# Nanobody variants against an alphaproteobacterial carrier domain-containing protein

An aspartate on a helix marks this site on the target, a carrier domain-containing protein from Alphaproteobacteria. Every structure and outcome described here is a computational prediction, and no binding has been measured.

Target sequence: MPIIAASEDTMRATAISDWMVNYISSVIDMPKDSFPVNERFDNYGLDSVEITIMCGMMEEQYEIEVSPSEVFDNPSVAALSSHIAQRISERSATI

Starting nanobody sequence: QLQLVESGGGLVQAGGSLRLSCTASGSTLAMGWFRQGPGKEREFVASIYLFTGIIYYVDSVKGRFTISRDNAKNTLYLQMNSLKSEDTAVYYCAALRLRRRVGRLHWGKGTRVTVSS

A model of the two together, with the target as the first chain:
Amino acid sequence: MPIIAASEDTMRATAISDWMVNYISSVIDMPKDSFPVNERFDNYGLDSVEITIMCGMMEEQYEIEVSPSEVFDNPSVAALSSHIAQRISERSATI
Amino acid sequence: QLQLVESGGGLVQAGGSLRLSCTASGSTLAMGWFRQGPGKEREFVASIYLFTGIIYYVDSVKGRFTISRDNAKNTLYLQMNSLKSEDTAVYYCAALRLRRRVGRLHWGKGTRVTVSS
Repeated sequence: MPIIAASEDTMRATAISDWMVNYISSVIDMPKDSFPVNERFDNYGLDSVEITIMCGMMEEQYEIEVSPSEVFDNPSVAALSSHIAQRISERSATI
Repeated sequence: QLQLVESGGGLVQAGGSLRLSCTASGSTLAMGWFRQGPGKEREFVASIYLFTGIIYYVDSVKGRFTISRDNAKNTLYLQMNSLKSEDTAVYYCAALRLRRRVGRLHWGKGTRVTVSS
């Protein structure tokens, strides 16, 4: 059912984005309001050490491995949250 | 596992108000309201997200409905003001679990709202 399925996918991606915004704001002094979700991580000073820690915390939160290549390919909150949400959706699908 | 119990539905005159509640049996990353009117498909109404508290509404309810939550009680609210006949529907609470698997939405059984002219 497209509307409910689209709403579920949207809510999942938004929940992951919500977590990432909260986390990044807590480790660097950036406001949560109007957070630049499309900006690359390196553009606002989230270095590779902080990204590695964030990935580890995401793995604990969502029980999914987050590799460096995924961050490289999806280098913003919006891109990474959508990517991880899709991976979680595919994991839940019956094969 | 996660159980959602809605309450607060009923019959109300157009222009009136109702407040819906939904109590979750555990912690959630996100909660929201959906509704299904007579002969219609289920549609999104409003959602609220745990970490930043960000809120979304469908355009047809903006300014009239207010979503909120009490984290201590695991309870979601929907304050519905200026009700219209097109708001008549069964209202469903939906949630994503807080921990481990952020899998599928969990749904309540619904609470009926009827707006009379």

Numbering is sequential along each chain and follows no antibody scheme. The aspartate, target Asp18, initially lies against binder Tyr49, Phe51 and Thr52, while binder Phe34, Leu96 and Leu105 gather around target Met11. Each mutant is built on and compared with the reference, the best design so far. All replacements are in the binder.

(1) T52L replaces a threonine that hydrogen-bonds to target Asp18, and L96W a leucine resting on target Met11. The mutant is predicted to perform far worse than the reference. It has no reliable pose, so a lost hydroxyl bond and crowding by tryptophan are only possible explanations.

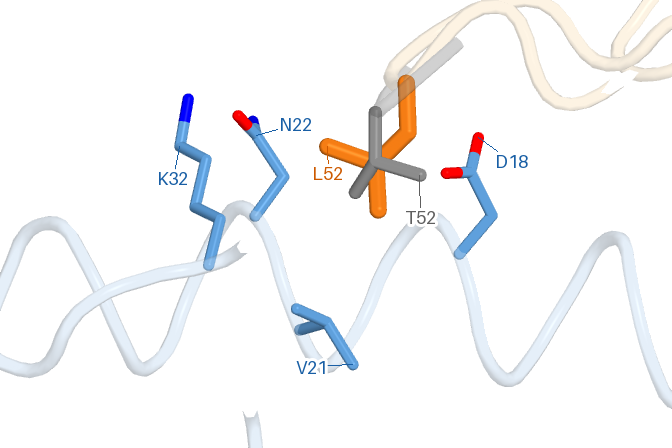
T52L, with the old side chain in gray, the new one in orange, and target Asp18, Val21, Asn22 and Lys32 in blue. The close-ups each come from a single predicted structure, whose polar contacts are dashed; the text counts only contacts that most of the models share.

(2) R100I and R101S remove two arginines, the first salt-bridged to target Glu63, the second close to target Arg91. The modelled binder engages the target more tightly and becomes the reference. Ile100 lies against target Arg12 and Tyr62, while Ser101 hydrogen-bonds to that tyrosine's backbone and, through its own backbone, to target Arg91. New packing and reduced charge repulsion may together outweigh the lost salt bridge.

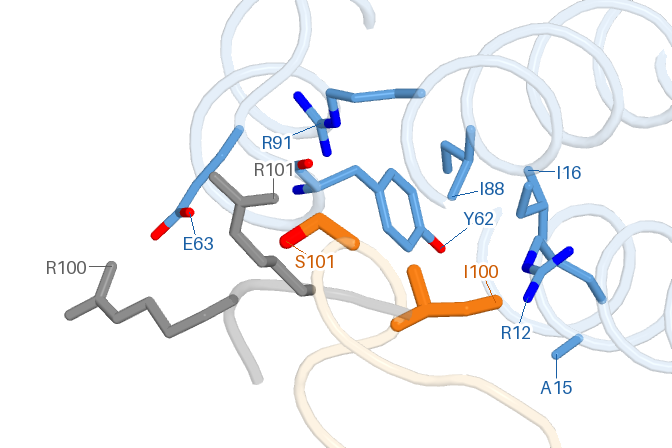
R100I and R101S with target Arg12, Tyr62, Glu63 and Arg91.

(3) I54S replaces an isoleucine that only grazes target Asp18. The predicted effect on binding is unfavorable. Serine is equally peripheral, and binder Ser101 loses its bond to the backbone of target Tyr62. The local contacts offer no explanation.

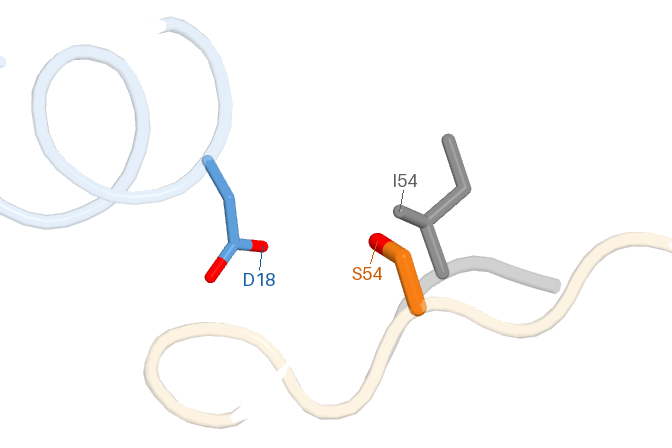
I54S with target Asp18.

(4) Y49Q replaces a tyrosine spanning target Met11, Thr14, Ala15 and Asp18, and I100L an isoleucine touching target Arg12 and Tyr62. Binding is expected to be far looser than the reference's. No dependable pose emerges. Glutamine may be a poor substitute for a broad ring, though the leucine could contribute.

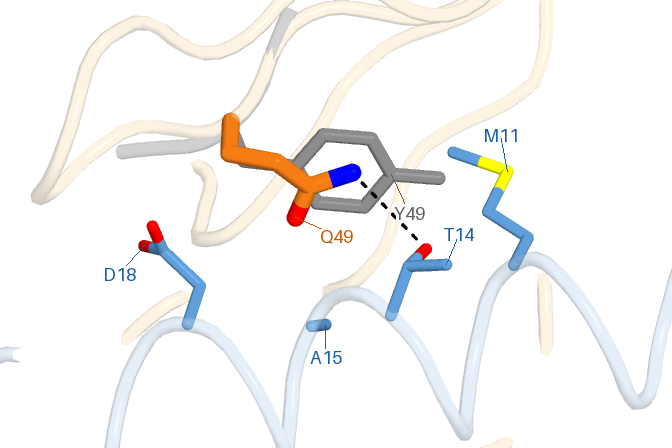
Y49Q with target Met11, Thr14, Ala15 and Asp18.

(5) Y49Q removes the same ring from the target helix, now with S101R, which replaces the serine bonded to target Tyr62 and Arg91. Computed affinity declines sharply, and the binder's placement is uncertain. Renewed repulsion from target Arg91 may compound the loss of aromatic packing.

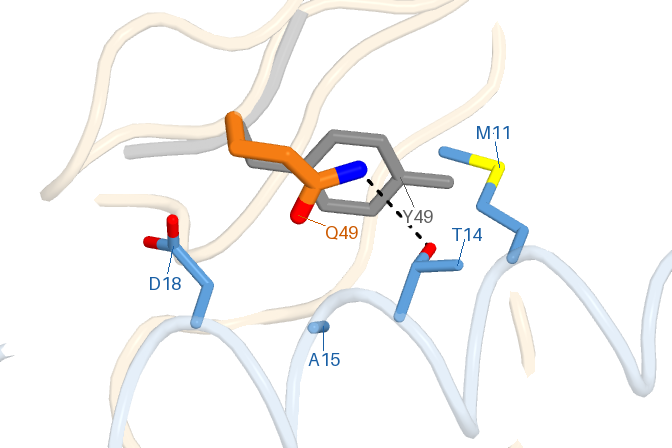
Y49Q beside target Met11, Thr14, Ala15 and Asp18.

(6) F51R replaces a ring against target Asp18, Trp19 and Asn22, and T52Y the threonine bonded to that aspartate. The mutant is predicted to fare far worse than the reference. Its pose is unresolved, but both lost ring packing and excess bulk at binder position 52 are plausible costs.

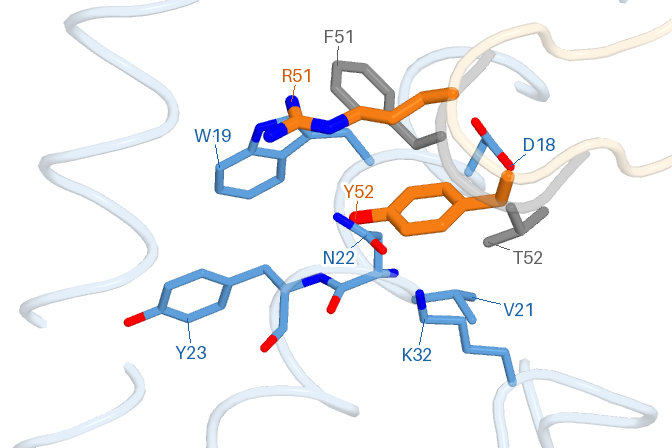
F51R and T52Y, superimposed on the reference pose, with target Asp18, Trp19, Val21 and Asn22.

(7) F51Y adds a hydroxyl to the ring touching target Asp18, Trp19 and Asn22. The modelled binder holds about as tightly as the reference, which stays unchanged. Tyrosine keeps the same packing and backbone hydrogen bond, suggesting that its hydroxyl adds little here.

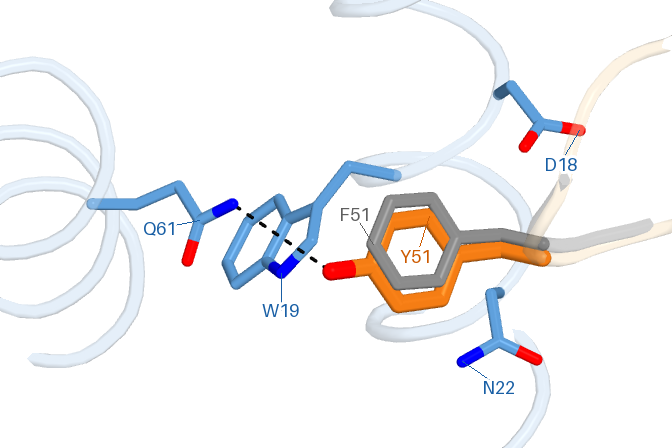
F51Y with target Asp18, Trp19, Asn22 and Gln61.

(8) M31V replaces a methionine in marginal contact with target Met11, and R99K an arginine salt-bridged to target Glu63. The computed effect on binding is unfavorable. Val31 remains marginal, Lys99 finds no lasting partner, and binder Ser101 loses hold of target Tyr62. Lysine keeps the charge but may lack the reach and geometry of arginine.

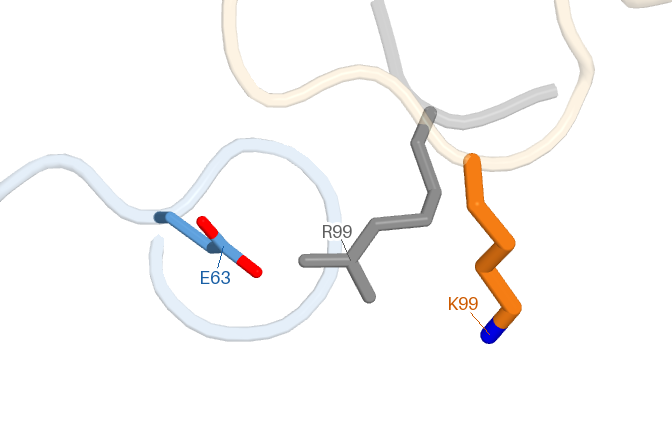
R99K with target Glu63.

(9) L29D replaces a leucine on target Ala15, and F51Y the phenylalanine beside target Asp18, Trp19 and Asn22. Binding is expected to be tighter, and both replacements enter the reference. Asp29 touches and hydrogen-bonds to target Tyr62, while Tyr51 adds bonds to target Gln61 and Tyr62. Binder Leu98 and Ile100 gain packing, although Ser101 leaves target Tyr62. Since F51Y alone is neutral, L29D appears to make the difference, perhaps by organizing a polar network that the new hydroxyl can join.

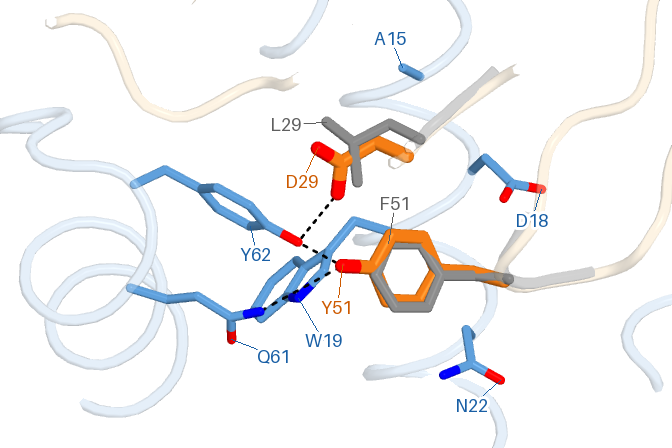
L29D and F51Y with target Ala15, Asp18, Trp19, Gln61 and Tyr62.

(10) L98W enlarges a leucine nestled against target Ala15, Ile16 and Tyr62, and G103R a glycine whose backbone bonds to target Arg12. Computed affinity falls far below the reference's. Trp98 meets target Arg12, Tyr62 and Ile88, while Arg103 keeps the backbone bond but approaches target Arg91. Binder Thr52 and Ile100 each lose some packing. Bulk and charge repulsion may both disturb the fit.

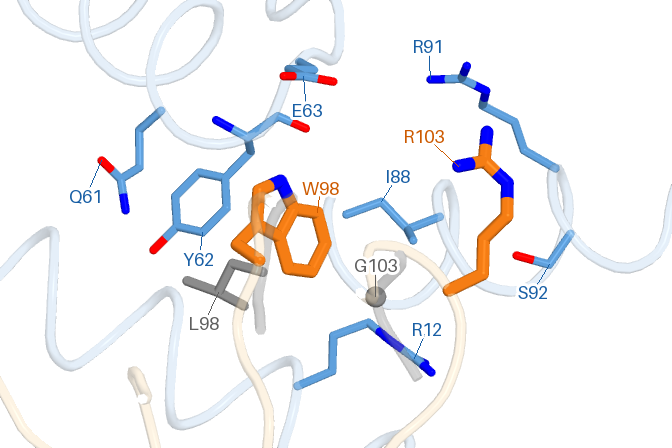
L98W and G103R with target Arg12, Tyr62, Ile88 and Arg91.

(11) Y49W enlarges the ring over target Met11, Thr14, Ala15 and Asp18, and R99I removes an arginine bonded to target Glu63 and the Gln61 backbone. The mutant is predicted to perform worse. The pose shifts, with Trp49 leaving target Met11 and reaching Met1 and Ile3, while Ile99 merely brushes target Gln61. The new contacts probably fail to repay the lost salt bridge and loosened contacts at target Glu8 and Arg12.

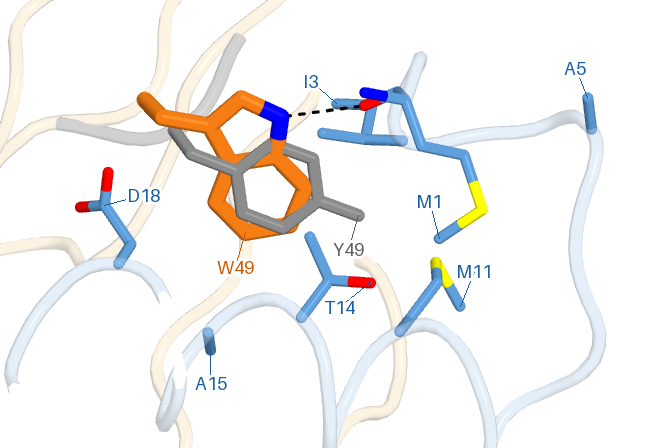
Y49W with target Met1, Ile3, Met11, Thr14, Ala15 and Asp18.

(12) Y51V replaces the tyrosine that lies on target Trp19 and bonds to target Gln61 and Tyr62. The modelled binder engages far less tightly. Valine retains the backbone bond to target Asp18 but loses all three of those contacts, so the position appears to need an aromatic ring's reach.

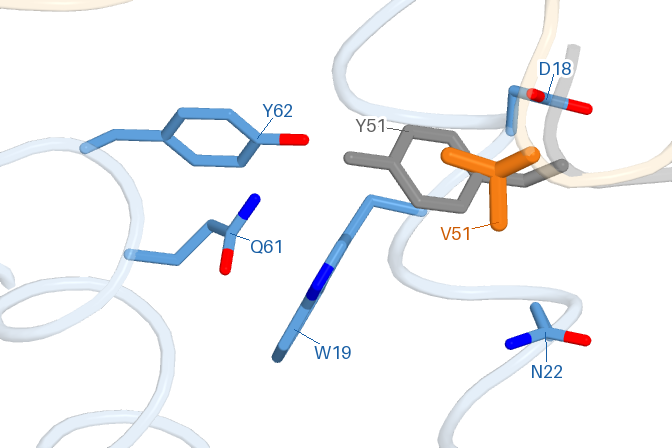
Y51V with target Asp18, Trp19, Asn22, Gln61 and Tyr62.

(13) G53Y replaces a glycine at the fringe of target Asp18, and L96F a leucine against target Met11 and Arg12. The predicted effect on binding is unfavorable. Tyr53 stays peripheral and Phe96 adds target Ala15, so the contacts do not explain the decline. Loop strain or crowding is possible.

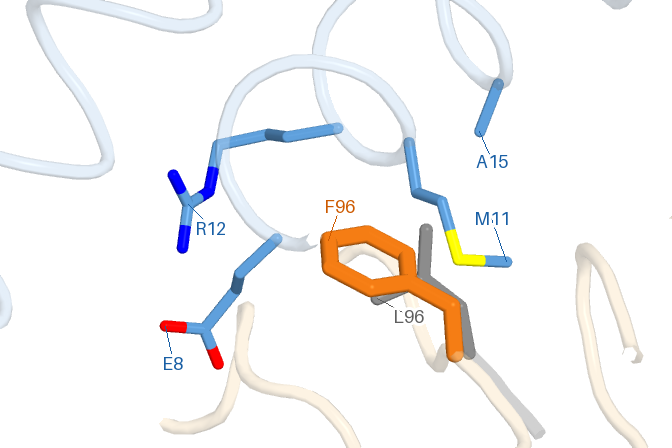
L96F with target Glu8, Met11, Arg12 and Ala15.

(14) D29M removes the aspartate bonded to target Tyr62, and Y49R the ring stretching from target Met11 to Asp18. Binding is expected to be much looser, and no trustworthy pose results. Losing a polar link and a flat packing surface together is a plausible cause.

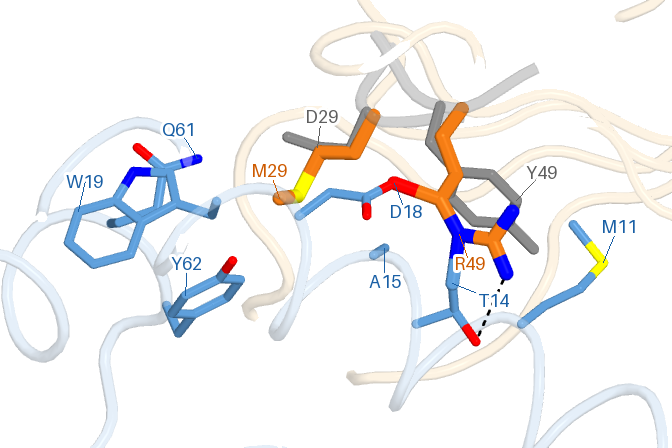
D29M and Y49R with target Met11, Thr14, Ala15, Asp18 and Tyr62.

(15) L98V shortens the leucine on target Ala15, Ile16 and Tyr62, and G103Y replaces the glycine bonded to target Arg12. Computed affinity is on par with the reference, and neither replacement is kept. Val98 makes no persistent contact, while Tyr103 retains the backbone bond and covers target Arg12, Ala15, Tyr62 and Ile88. The ring may compensate for what valine gives up.

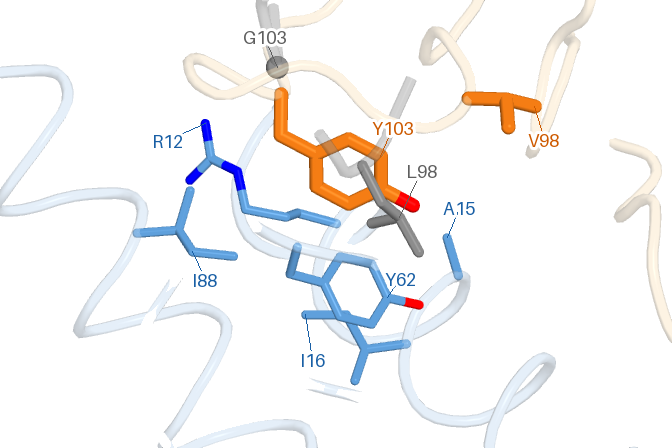
L98V and G103Y with target Arg12, Ala15, Ile16, Tyr62 and Ile88.

(16) Y49Q replaces the ring across target Met11, Thr14, Ala15 and Asp18, and R104H an arginine skimming target Glu8 and Arg12. The mutant is predicted to perform far worse and cannot be placed reliably. Three pairings with the same result implicate Y49Q, although it is never tested alone.

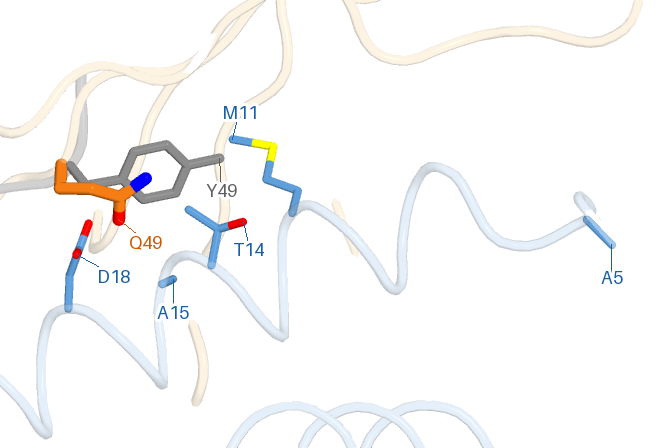
Y49Q with target Ala5, Met11, Thr14, Ala15 and Asp18.

(17) I54S again replaces the isoleucine grazing target Asp18, now in a binder carrying Asp29 and Tyr51. The modelled binder engages more tightly and becomes the reference. Ser54 still makes scant contact, but binder Phe34 gains target Ile4, and binder Leu98 gains target Ile88 and a backbone bond to Arg91. Given the opposite result in mutant 3, the effect seems indirect and dependent on the surrounding sequence.

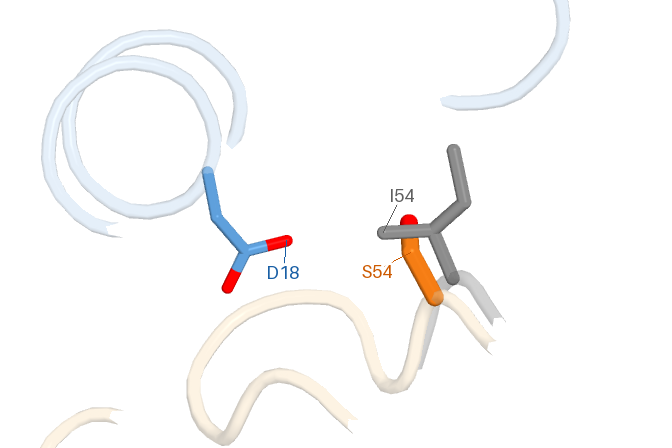
I54S beside target Asp18.

The best design is mutant 17, carrying L29D, F51Y, I54S, R100I and R101S. It ranks far above the start in the predictions, with a confidently modelled interface.

Final sequence: QLQLVESGGGLVQAGGSLRLSCTASGSTDAMGWFRQGPGKEREFVASIYLYTGSIYYVDSVKGRFTISRDNAKNTLYLQMNSLKSEDTAVYYCAALRLRISVGRLHWGKGTRVTVSS

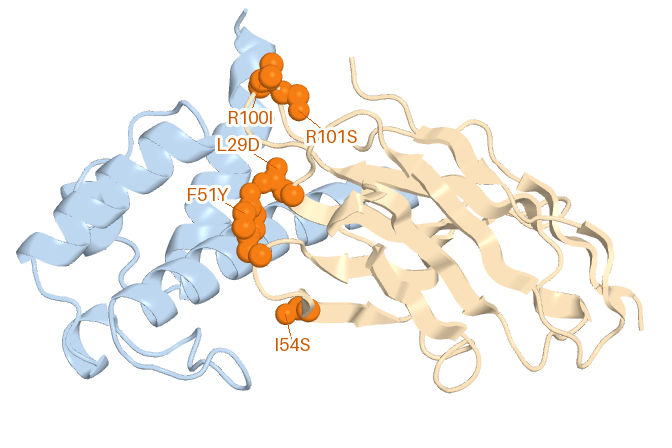
The final complex, with the target in pale blue, the binder in pale orange and side chains that differ from the start as orange spheres.

The predictions favor aromatic packing along the target's Asp18 helix, with tyrosine at binder position 49 and tyrosine or phenylalanine at 51, next to a small hydrogen-bonding Thr52. Binder Asp29 with Tyr51 suits the polar groups of target Gln61 and Tyr62. In the binder's long loop, they favor leucines at 96 and 98 for packing, arginine at 99 for target Glu63, and uncharged residues at 100 and 101. The backbones of binder Gly103 and Leu105 bond to target Arg12 and Glu8, and tyrosine at 103 is tolerated alongside valine at 98.

They disfavor losing either ring at 49 or 51, adding bulk at 52, 96 or 98, and placing arginine at 101 or 103 near target Arg91. Apart from position 51, these cautions rest on paired replacements. Serine at 54 is favored only in the design that already carries Asp29 and Tyr51.